A binder for this target has to solve two chemical problems side by side. One part of the site is a greasy hollow where a helix lies against a strand, and it calls for a nonpolar side chain. The other is a strand surface dotted with acids and small polar residues, where charge and size both matter. The target is hydroxyphenylacetyl-CoA thioesterase PaaI, a bacterial enzyme, and the binder is a nanobody. The complexes discussed here are computer models, and every change in binding was likewise a prediction, not a measurement.

Target sequence: MNSPEELAQAVVKKMYDNDPFSQWLGIEVSGVAPHKATCTMEVRKEMLNGFGVTHGGIAYSLADSAFAFASNTVGQVSVSIDNSISYPAPVRPGDTLTASAELRSAANRVATYDVNVINQDNTVVALFRGTVYRTKKQHFPESN

Starting nanobody sequence: EVQLVESGGGLVQAGGSLRLSCVASGITLDDRTQAWYRQPPGNERDWVATILRDNTQYADSVKGRFTVSRDNAKNTLYLQMNSLEPEDTATYYCWDGRHFIWGQGTLVTVSS

A model of the two together, with the target as the first chain:
């Protein structure tokens, strides 16, 4: 890859193409940059919990995918070691959700990302923070 | 052979309007995700708007002023830009999420 932007795009494409879970949920990638990823999805009526509202796992899964993509954009295989989420507003069937993941803090082996999840009205419906461990493996090993 | 080509950029006075087009060739725009981004001079590429099927989302800085749409019959993505401000000056790019490709960009300059 000739630039950080090209590498980020290639990693996320490779990860997404091999991610049937995200695809099955209807998660789509709407943007990629170094340390950033944006994903979107539509909330379907099958995604309700036993109270007739959207299952909390739906916004979590969207945020988790955006987090995974953003944290791997530097080319190192990076794995989740911790995350947390809060739900300041409800999610309803028919909503379109957008998760925007960005780097918050990085050390040599550990990096923390924030993910903001908004609906079609730009209302924040989930706030997610995740931490990855950066392994020594590369997504695109070259001649090492 | 597969490409996205933006057009409709140019010089416009503050308060004016422009409509950008992004024509796809070698592929069909479908109900998957497309987006508009912009790169102000000397800055990084910033997100502007996304369309997924018929659902749209906008950056706060353009919400209420810009409208993204798609015409499947013309295989074209549009960005209608109203009430333009000098801060909107940038090269505008379209993105297709199915093929992970960018267009080549169209320059919009908003003068005061």
């Amino acid at each position: 890859m000739n630039s950080p932007e090209e590498l980020a795009q290639a990693v996320v494409k490779k990860m997404y193409d091999n991610d049937p879970f995200s695809q099955w949920l209807g998660i789509e990638v709407s943007g990629v940059a170094p340390h950033k990823a944006t994903c979107t999805m539509e909330v379907r009526k099958e995604m309700l919990n036993g109270f007739g509202v959207t299952h909390g796992g739906i916004a979590y899964s969207l945020a988790d995918s955006a987090f995974a993509f953003a944290s791997n954009t530097v080319g190192q295989v990076s794995v989740s070691i911790d995350n947390s989420i809060s739900y300041p507003a409800p999610v309803r069937p028919g909503d379109t959700l957008t998760a925007s993941a960005e780097l918050r803090s990085a050390a040599n082996r550990v990096a923390t990302y924030d993910v903001n999840v908004i609906n079609q009205d730009n209302t924040v419906v989930a706030l997610f923070r995740g931490t990855v461990y950066r392994t020594k493996k590369q997504h695109f090993p070259e001649s090492n | 052979e597969v490409q996205l080509v933006e057009s409709g950029g140019g010089l416009v006075q503050a308060g004016g309007s422009l409509r950008l087009s992004c024509v796809a060739s070698g592929i069909t725009l479908d109900d998957r995700t497309q987006a508009w981004y912009r790169q102000p001079p000397g800055n990084e590429r910033d997100w502007v708007a996304t369309i997924l099927r018929d659902n749209t989302q906008y950056a706060d800085s353009v919400k209420g002023r810009f409208t993204v749409s798609r015409d499947n019959a013309k295989n074209t993505l549009y960005l209608q830009m109203n009430s333009l401000e000098p801060e909107d000056t940038a090269t505008y790019y379209c993105w297709d999420g199915r093929h992970f490709i960018w267009g080549q960009g169209t320059l919009v300059t908003v003068s005061s």

Residues are numbered sequentially along each chain as shown, not by an antibody scheme. On the target, the helix offers Q9, V12, K13 and Y16, the strands offer E28 to V32, K36, T38 to E42, T96, T98 and I118, and a loop adds Q120 to N122. Each design below carried one substitution in the working design, which was replaced only when the new design was predicted to bind better.

The first substitution was F100Y, in CDR3. F100 sat in the greasy hollow, against the target's V12, K13, Y16 and V29. Introduced into the binder, F100Y gave a predicted affinity that was severely compromised, so F100 stayed. The model did not settle on a reliable placement for Y100, so its contacts can't be read. A plausible reason is the added hydroxyl, which puts a polar group into mostly nonpolar surroundings.

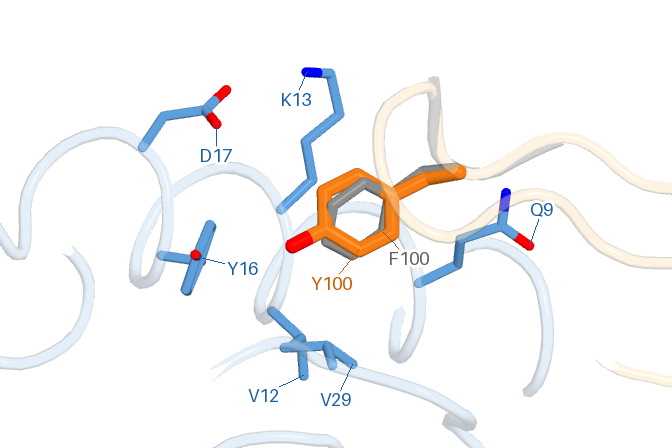
F100Y laid onto the earlier design's pose, with the old side chain in gray, the new one in orange and target residues including V12, K13, Y16 and V29 in blue. Dashes in these pictures mark polar contacts in a single prediction; the text goes by what most predictions agree on, which may be fewer bonds.

Next came Y58R, at the end of CDR2. Y58 held the target's N122 through a hydrogen bond from its own backbone. Y58R seemed to leave the predicted affinity intact, which was no reason to adopt it. R58 kept the same backbone bond, and T33 elsewhere in the binder now also touched T40. Since the contact doesn't depend on the side chain, it is unsurprising that the swap was tolerated.

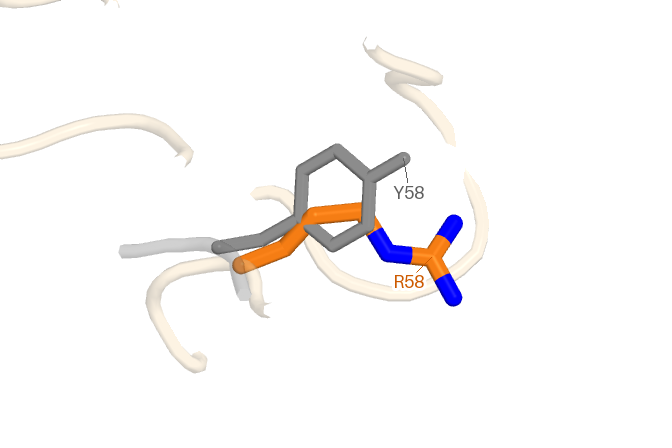
Y58R, with no target residue close enough to be drawn.

L52Y changed another CDR2 position, where L52 rested on the target's M41. It was binding to the target that was assessed for the L52Y variant, and the variant was predicted to bind far less strongly than the running best. L52 was kept. The modelled position of Y52 was too uncertain to interpret, but tyrosine is larger and more polar than leucine, and either property may have suited this spot poorly.

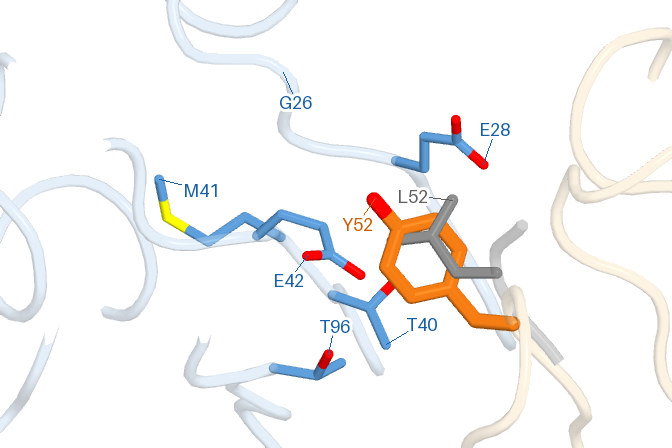
L52Y, with target residues including E28, T40, M41 and E42.

With N55Y, still in CDR2, the residue replaced was a small polar one. N55 hydrogen-bonded to the target's E42 and T96 and lay against T96. The predicted affinity of the N55Y variant, set against the running best, came out far behind, and N55 remained. No dependable contacts could be assigned to Y55. A bulky ring where a compact amide had fitted is the likely problem.

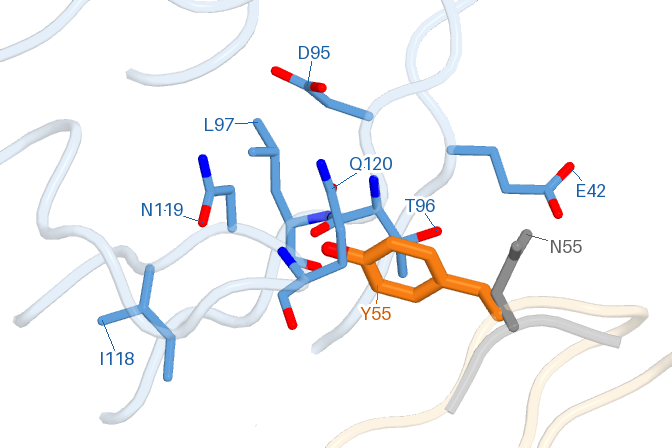
N55Y laid onto the earlier design's pose, with target residues including E42, T96 and I118.

R32W moved to CDR1, where R32 formed a salt bridge with the target's E28. Introduced into the binder, R32W gave a predicted affinity that was badly compromised, so the arginine stayed. The model was unsure where W32 would go. Tryptophan is uncharged and can't replace the salt bridge, which probably accounts for at least part of the loss.

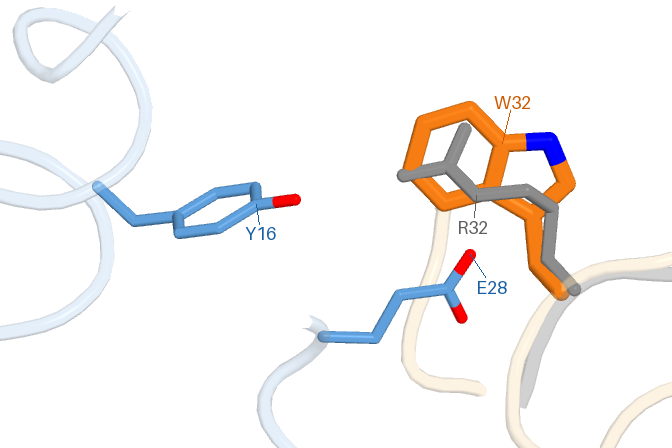
R32W laid onto the earlier design's pose, with the target's Y16 and E28.

F100L returned to the hollow formed by V12, K13, Y16 and V29, this time keeping a nonpolar side chain but removing the aromatic ring. F100L seemed to diminish the predicted affinity by a large margin, and the working design was unchanged. L100 had no trustworthy placement. Leucine is greasy enough, so the missing ring, with its larger flat surface, is the likelier reason.

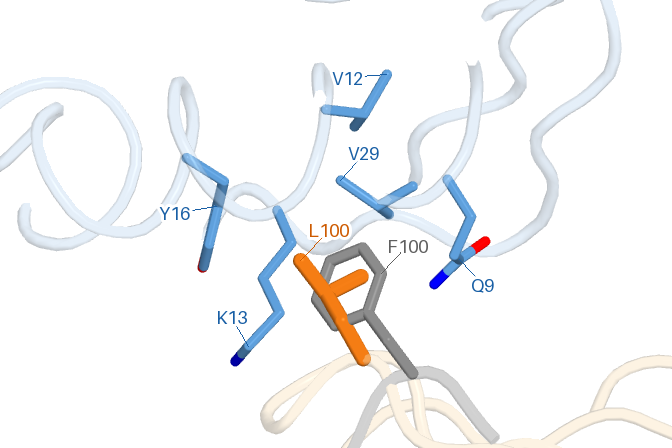
F100L, with the target's Q9, V12, K13, Y16 and V29.

F100N put a small polar amide in the same place, in exchange for the phenylalanine's contacts with V12, K13, Y16 and V29. It was again binding to the target that was assessed, and the F100N variant was predicted to bind far less strongly than the running best. F100 stayed. The pose of N100 was not reliable. Asparagine has neither the ring nor the nonpolar character of phenylalanine, which fits the result.

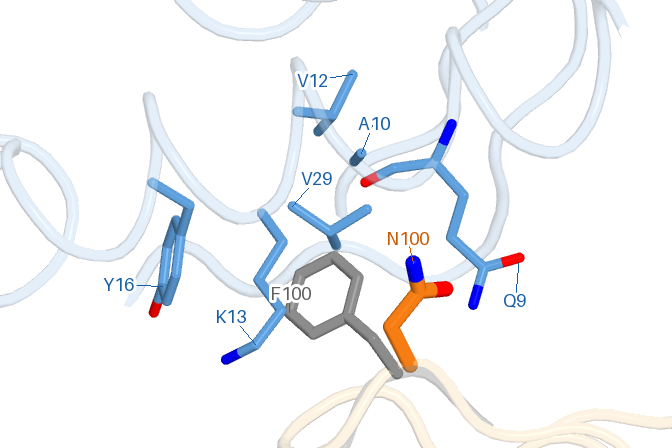
F100N laid onto the earlier design's pose, with target residues including Q9, V12, K13, Y16 and V29.

R53Y affected a CDR2 arginine that formed a salt bridge with the target's E42. The predicted affinity of the R53Y variant, set against the running best, came out behind, though not drastically so, and R53 was retained. Y53 could not be placed with confidence. The bulky aromatic ring may sit awkwardly here; this design can't separate that from the loss of charge.

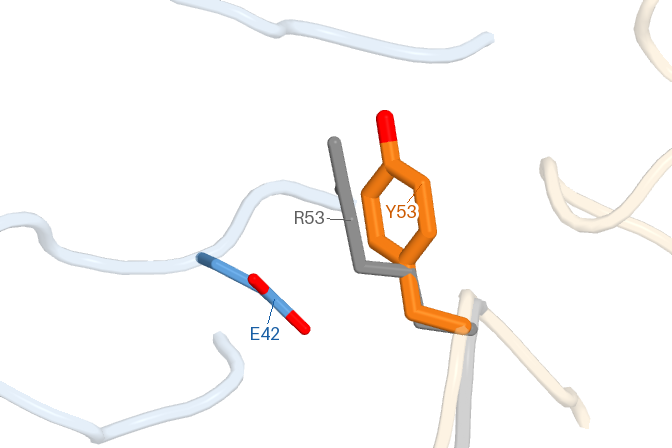
R53Y, with the target's E42.

N55E tested a charged side chain where N55 had hydrogen-bonded to E42 and T96. Introduced into the binder, N55E gave a predicted affinity that was heavily compromised, and asparagine stayed. The model gave no firm position for E55. Glutamate brings a negative charge close to the target's own acid, E42, so repulsion is the probable cause.

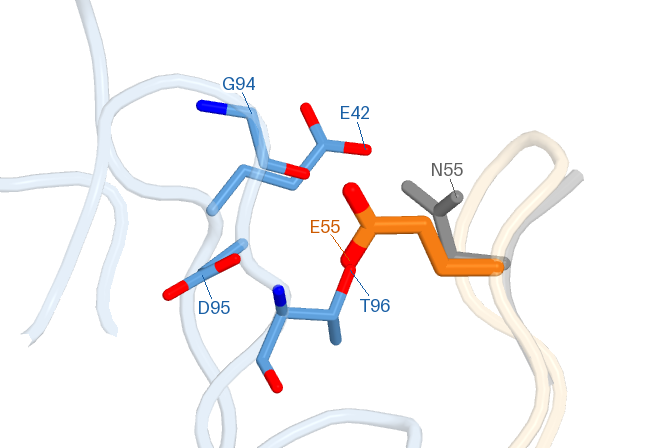
N55E laid onto the earlier design's pose, with target residues including E42, D95 and T96.

I101P altered a CDR3 residue that made no steady contact with the target but sat between two that did, F100 and W102. I101P seemed to diminish the predicted affinity greatly, so I101 was kept. P101 had no reliable pose either. With no direct contact to lose, the effect was probably indirect: proline is rigid, and it may disturb the loop that presents its neighbors.

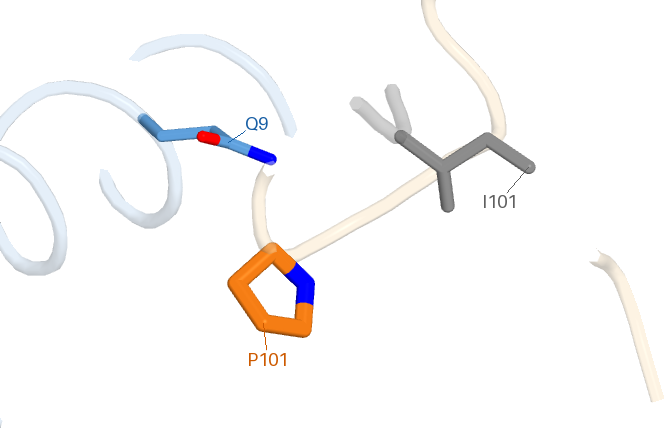
I101P laid onto the earlier design's pose, with the target's Q9.

L52A shortened the side chain that rested on M41, leaving it nonpolar. Binding to the target was assessed for the L52A variant as for the others, and it was predicted to bind far less strongly than the running best. The leucine stayed in place. A52 gave no contacts that could be trusted. Alanine offers much less nonpolar surface than leucine, which is the simplest explanation.

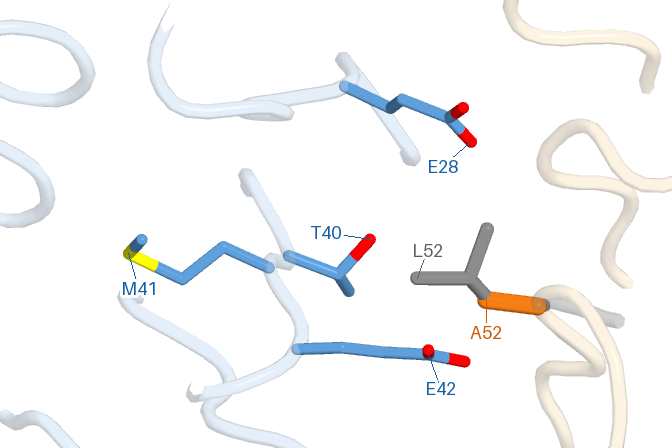
L52A, with the target's E28, T40, M41 and E42.

R53N replaced the arginine paired with E42 by a small, neutral, polar residue. The predicted affinity of the R53N variant, set against the running best, came out even, so R53 was not displaced. N53 made only slight contact with E42. The salt bridge therefore seems to have been worth little overall, and the ring of Y53 looks like a better explanation for the earlier loss than the missing charge.

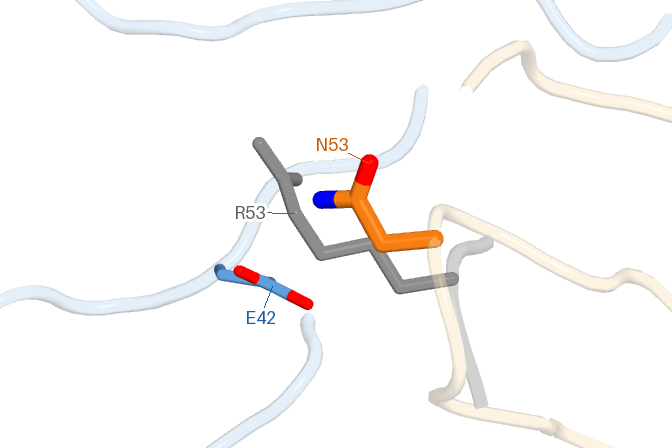
R53N, with the target's E42.

T50S trimmed a methyl group from a CDR2 residue that had only marginal contact with the target's S30 and T40. Introduced into the binder, T50S gave a predicted affinity that was conserved, and the working design stood. The S50 side chain hydrogen-bonded to the backbone of S30. Elsewhere, though, Q57 and D60 lost hydrogen bonds to N119 and N122, and the binder's E44 came near the target's E5, a pairing of like charges. Gains and losses may simply have offset each other.

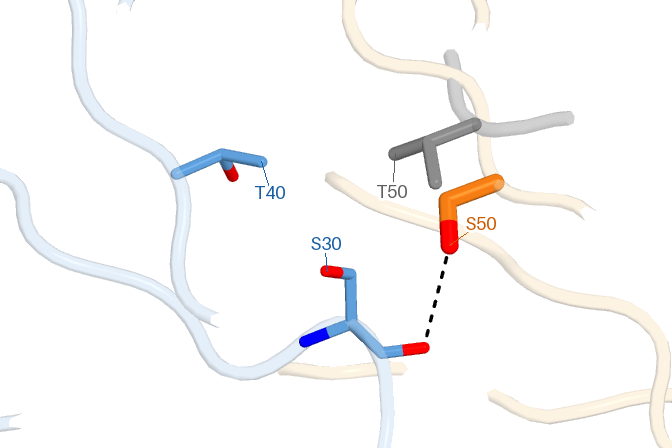
T50S, with the target's S30 and T40.

T33D changed a CDR1 threonine that hydrogen-bonded to E28 through both its backbone and its side chain, and also lay against E28 and S30. T33D seemed to diminish the predicted affinity severely, so T33 remained. D33 could not be positioned reliably. An acid placed next to the target's E28 should be repelled, which is probably why it suited the site so badly.

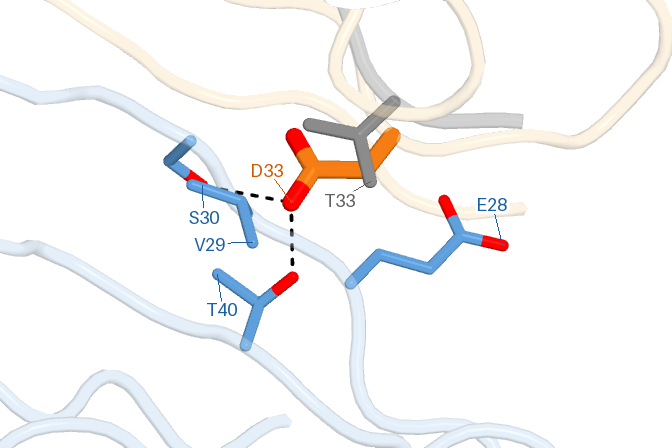
T33D, with the target's E28, V29, S30 and T40.

Q57T shortened a CDR2 side chain that touched I118 and hydrogen-bonded to N122 and to the backbone of N119. When its binding to the target was assessed, the Q57T variant was predicted to bind more strongly than the running best, and it became the working design. T57 now lay against T96 and Q120, and the binder's K63 gained a hydrogen bond to the backbone of Q120, while W95 lost its contact with Q9. The compact threonine may simply fit better here, even with fewer hydrogen bonds of its own.

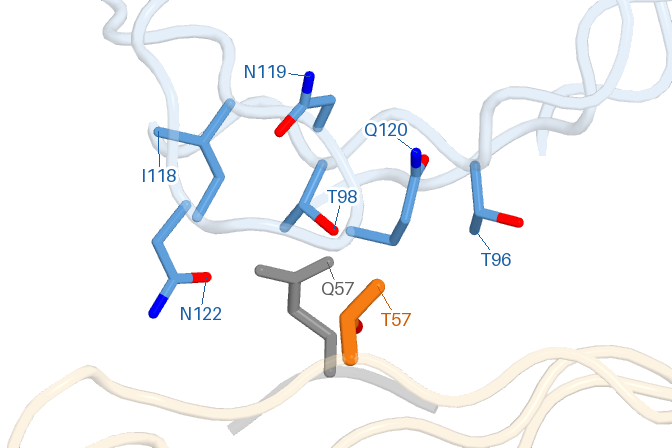
Q57T, with target residues including T96, I118, Q120 and N122.

R98K, made on top of Q57T, swapped one positive residue for another in CDR3, at a position with no steady target contact. The predicted affinity of the R98K variant, set against the running best, came out ahead, so K98 was carried forward. K98 did not touch the target either, and T33 lost its backbone hydrogen bond to E28. The contacts don't explain this gain.

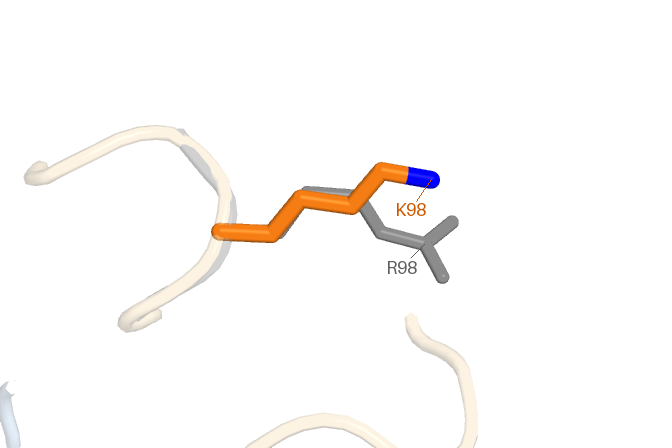
R98K, with no target residue close enough to be drawn.

F100Y was then repeated in this updated design, where F100 touched V12, K13, Y16, V29 and V32 and also hydrogen-bonded to Q9 through its backbone. Introduced into the binder, F100Y gave a predicted affinity that was again severely compromised, and F100 stayed. This time the contacts could be read: Y100 kept V12, K13, V29 and V32 but lost Y16 and the bond to Q9. T33 regained its hydrogen bonds to E28, yet that didn't compensate. The extra hydroxyl remains the likely culprit.

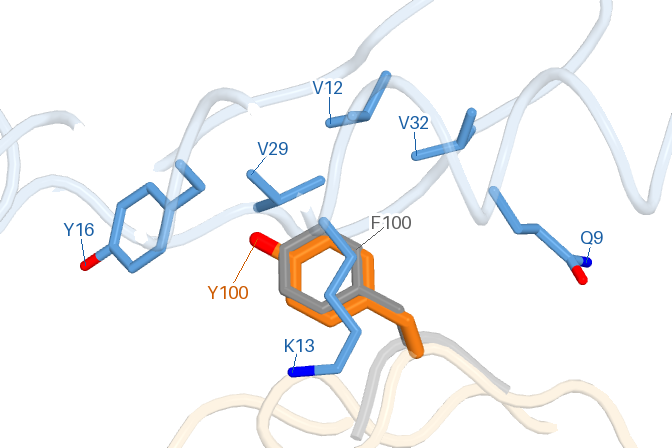
F100Y in the updated design, with the target's Q9, V12, K13, Y16, V29 and V32.

T33V put a nonpolar side chain of similar size at the CDR1 position, where T33 by now only lay against E28, S30 and T40. T33V seemed to enhance the predicted affinity, and it was adopted. V33 touched the same three residues, and W95 regained its contact with Q9, while L52 lost T40. With no hydrogen bond left at position 33 to give up, a greasier side chain was probably the better match.

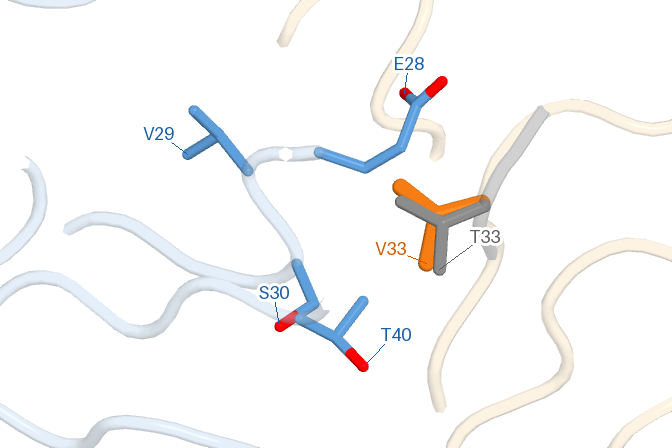
T33V, with the target's E28, V29, S30 and T40.

That last design, carrying Q57T, R98K and T33V, was the best overall, and it was predicted to bind far better than the starting nanobody. The model was confident of its interface.

Final nanobody sequence: EVQLVESGGGLVQAGGSLRLSCVASGITLDDRVQAWYRQPPGNERDWVATILRDNTTYADSVKGRFTVSRDNAKNTLYLQMNSLEPEDTATYYCWDGKHFIWGQGTLVTVSS

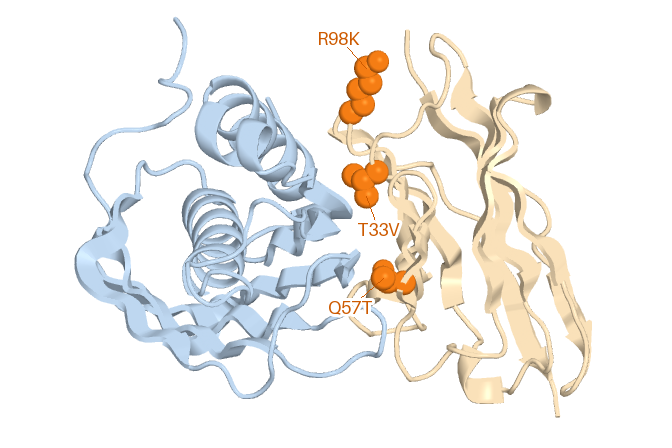
The whole final complex, with the target in pale blue, the binder in pale orange and the side chains that differ from the start shown as orange spheres.

As for what this target wants, the predictions favor an aromatic, fully nonpolar side chain at position 100, in the hollow formed by V12, K13, Y16, V29 and V32: tyrosine, leucine and asparagine all fared far worse than phenylalanine. Position 52 favors a mid-sized nonpolar residue against M41, since both tyrosine and alanine were costly. Position 55 favors a small, neutral, polar residue beside E42, and position 57 a compact one near T96 and Q120. At position 33, valine was favored over threonine, and an acid beside E28 should be avoided. A positive charge at position 32 also looks worth keeping for E28, though only tryptophan was tried instead. Position 53 is more forgiving: asparagine matched arginine, but tyrosine did not. Positions 50 and 58 tolerated the single change each received. Proline at 101 is best avoided, even though that residue doesn't touch the target. Lysine at 98 was favored for reasons the contacts don't show, so it is the lesson to generalize with the most caution.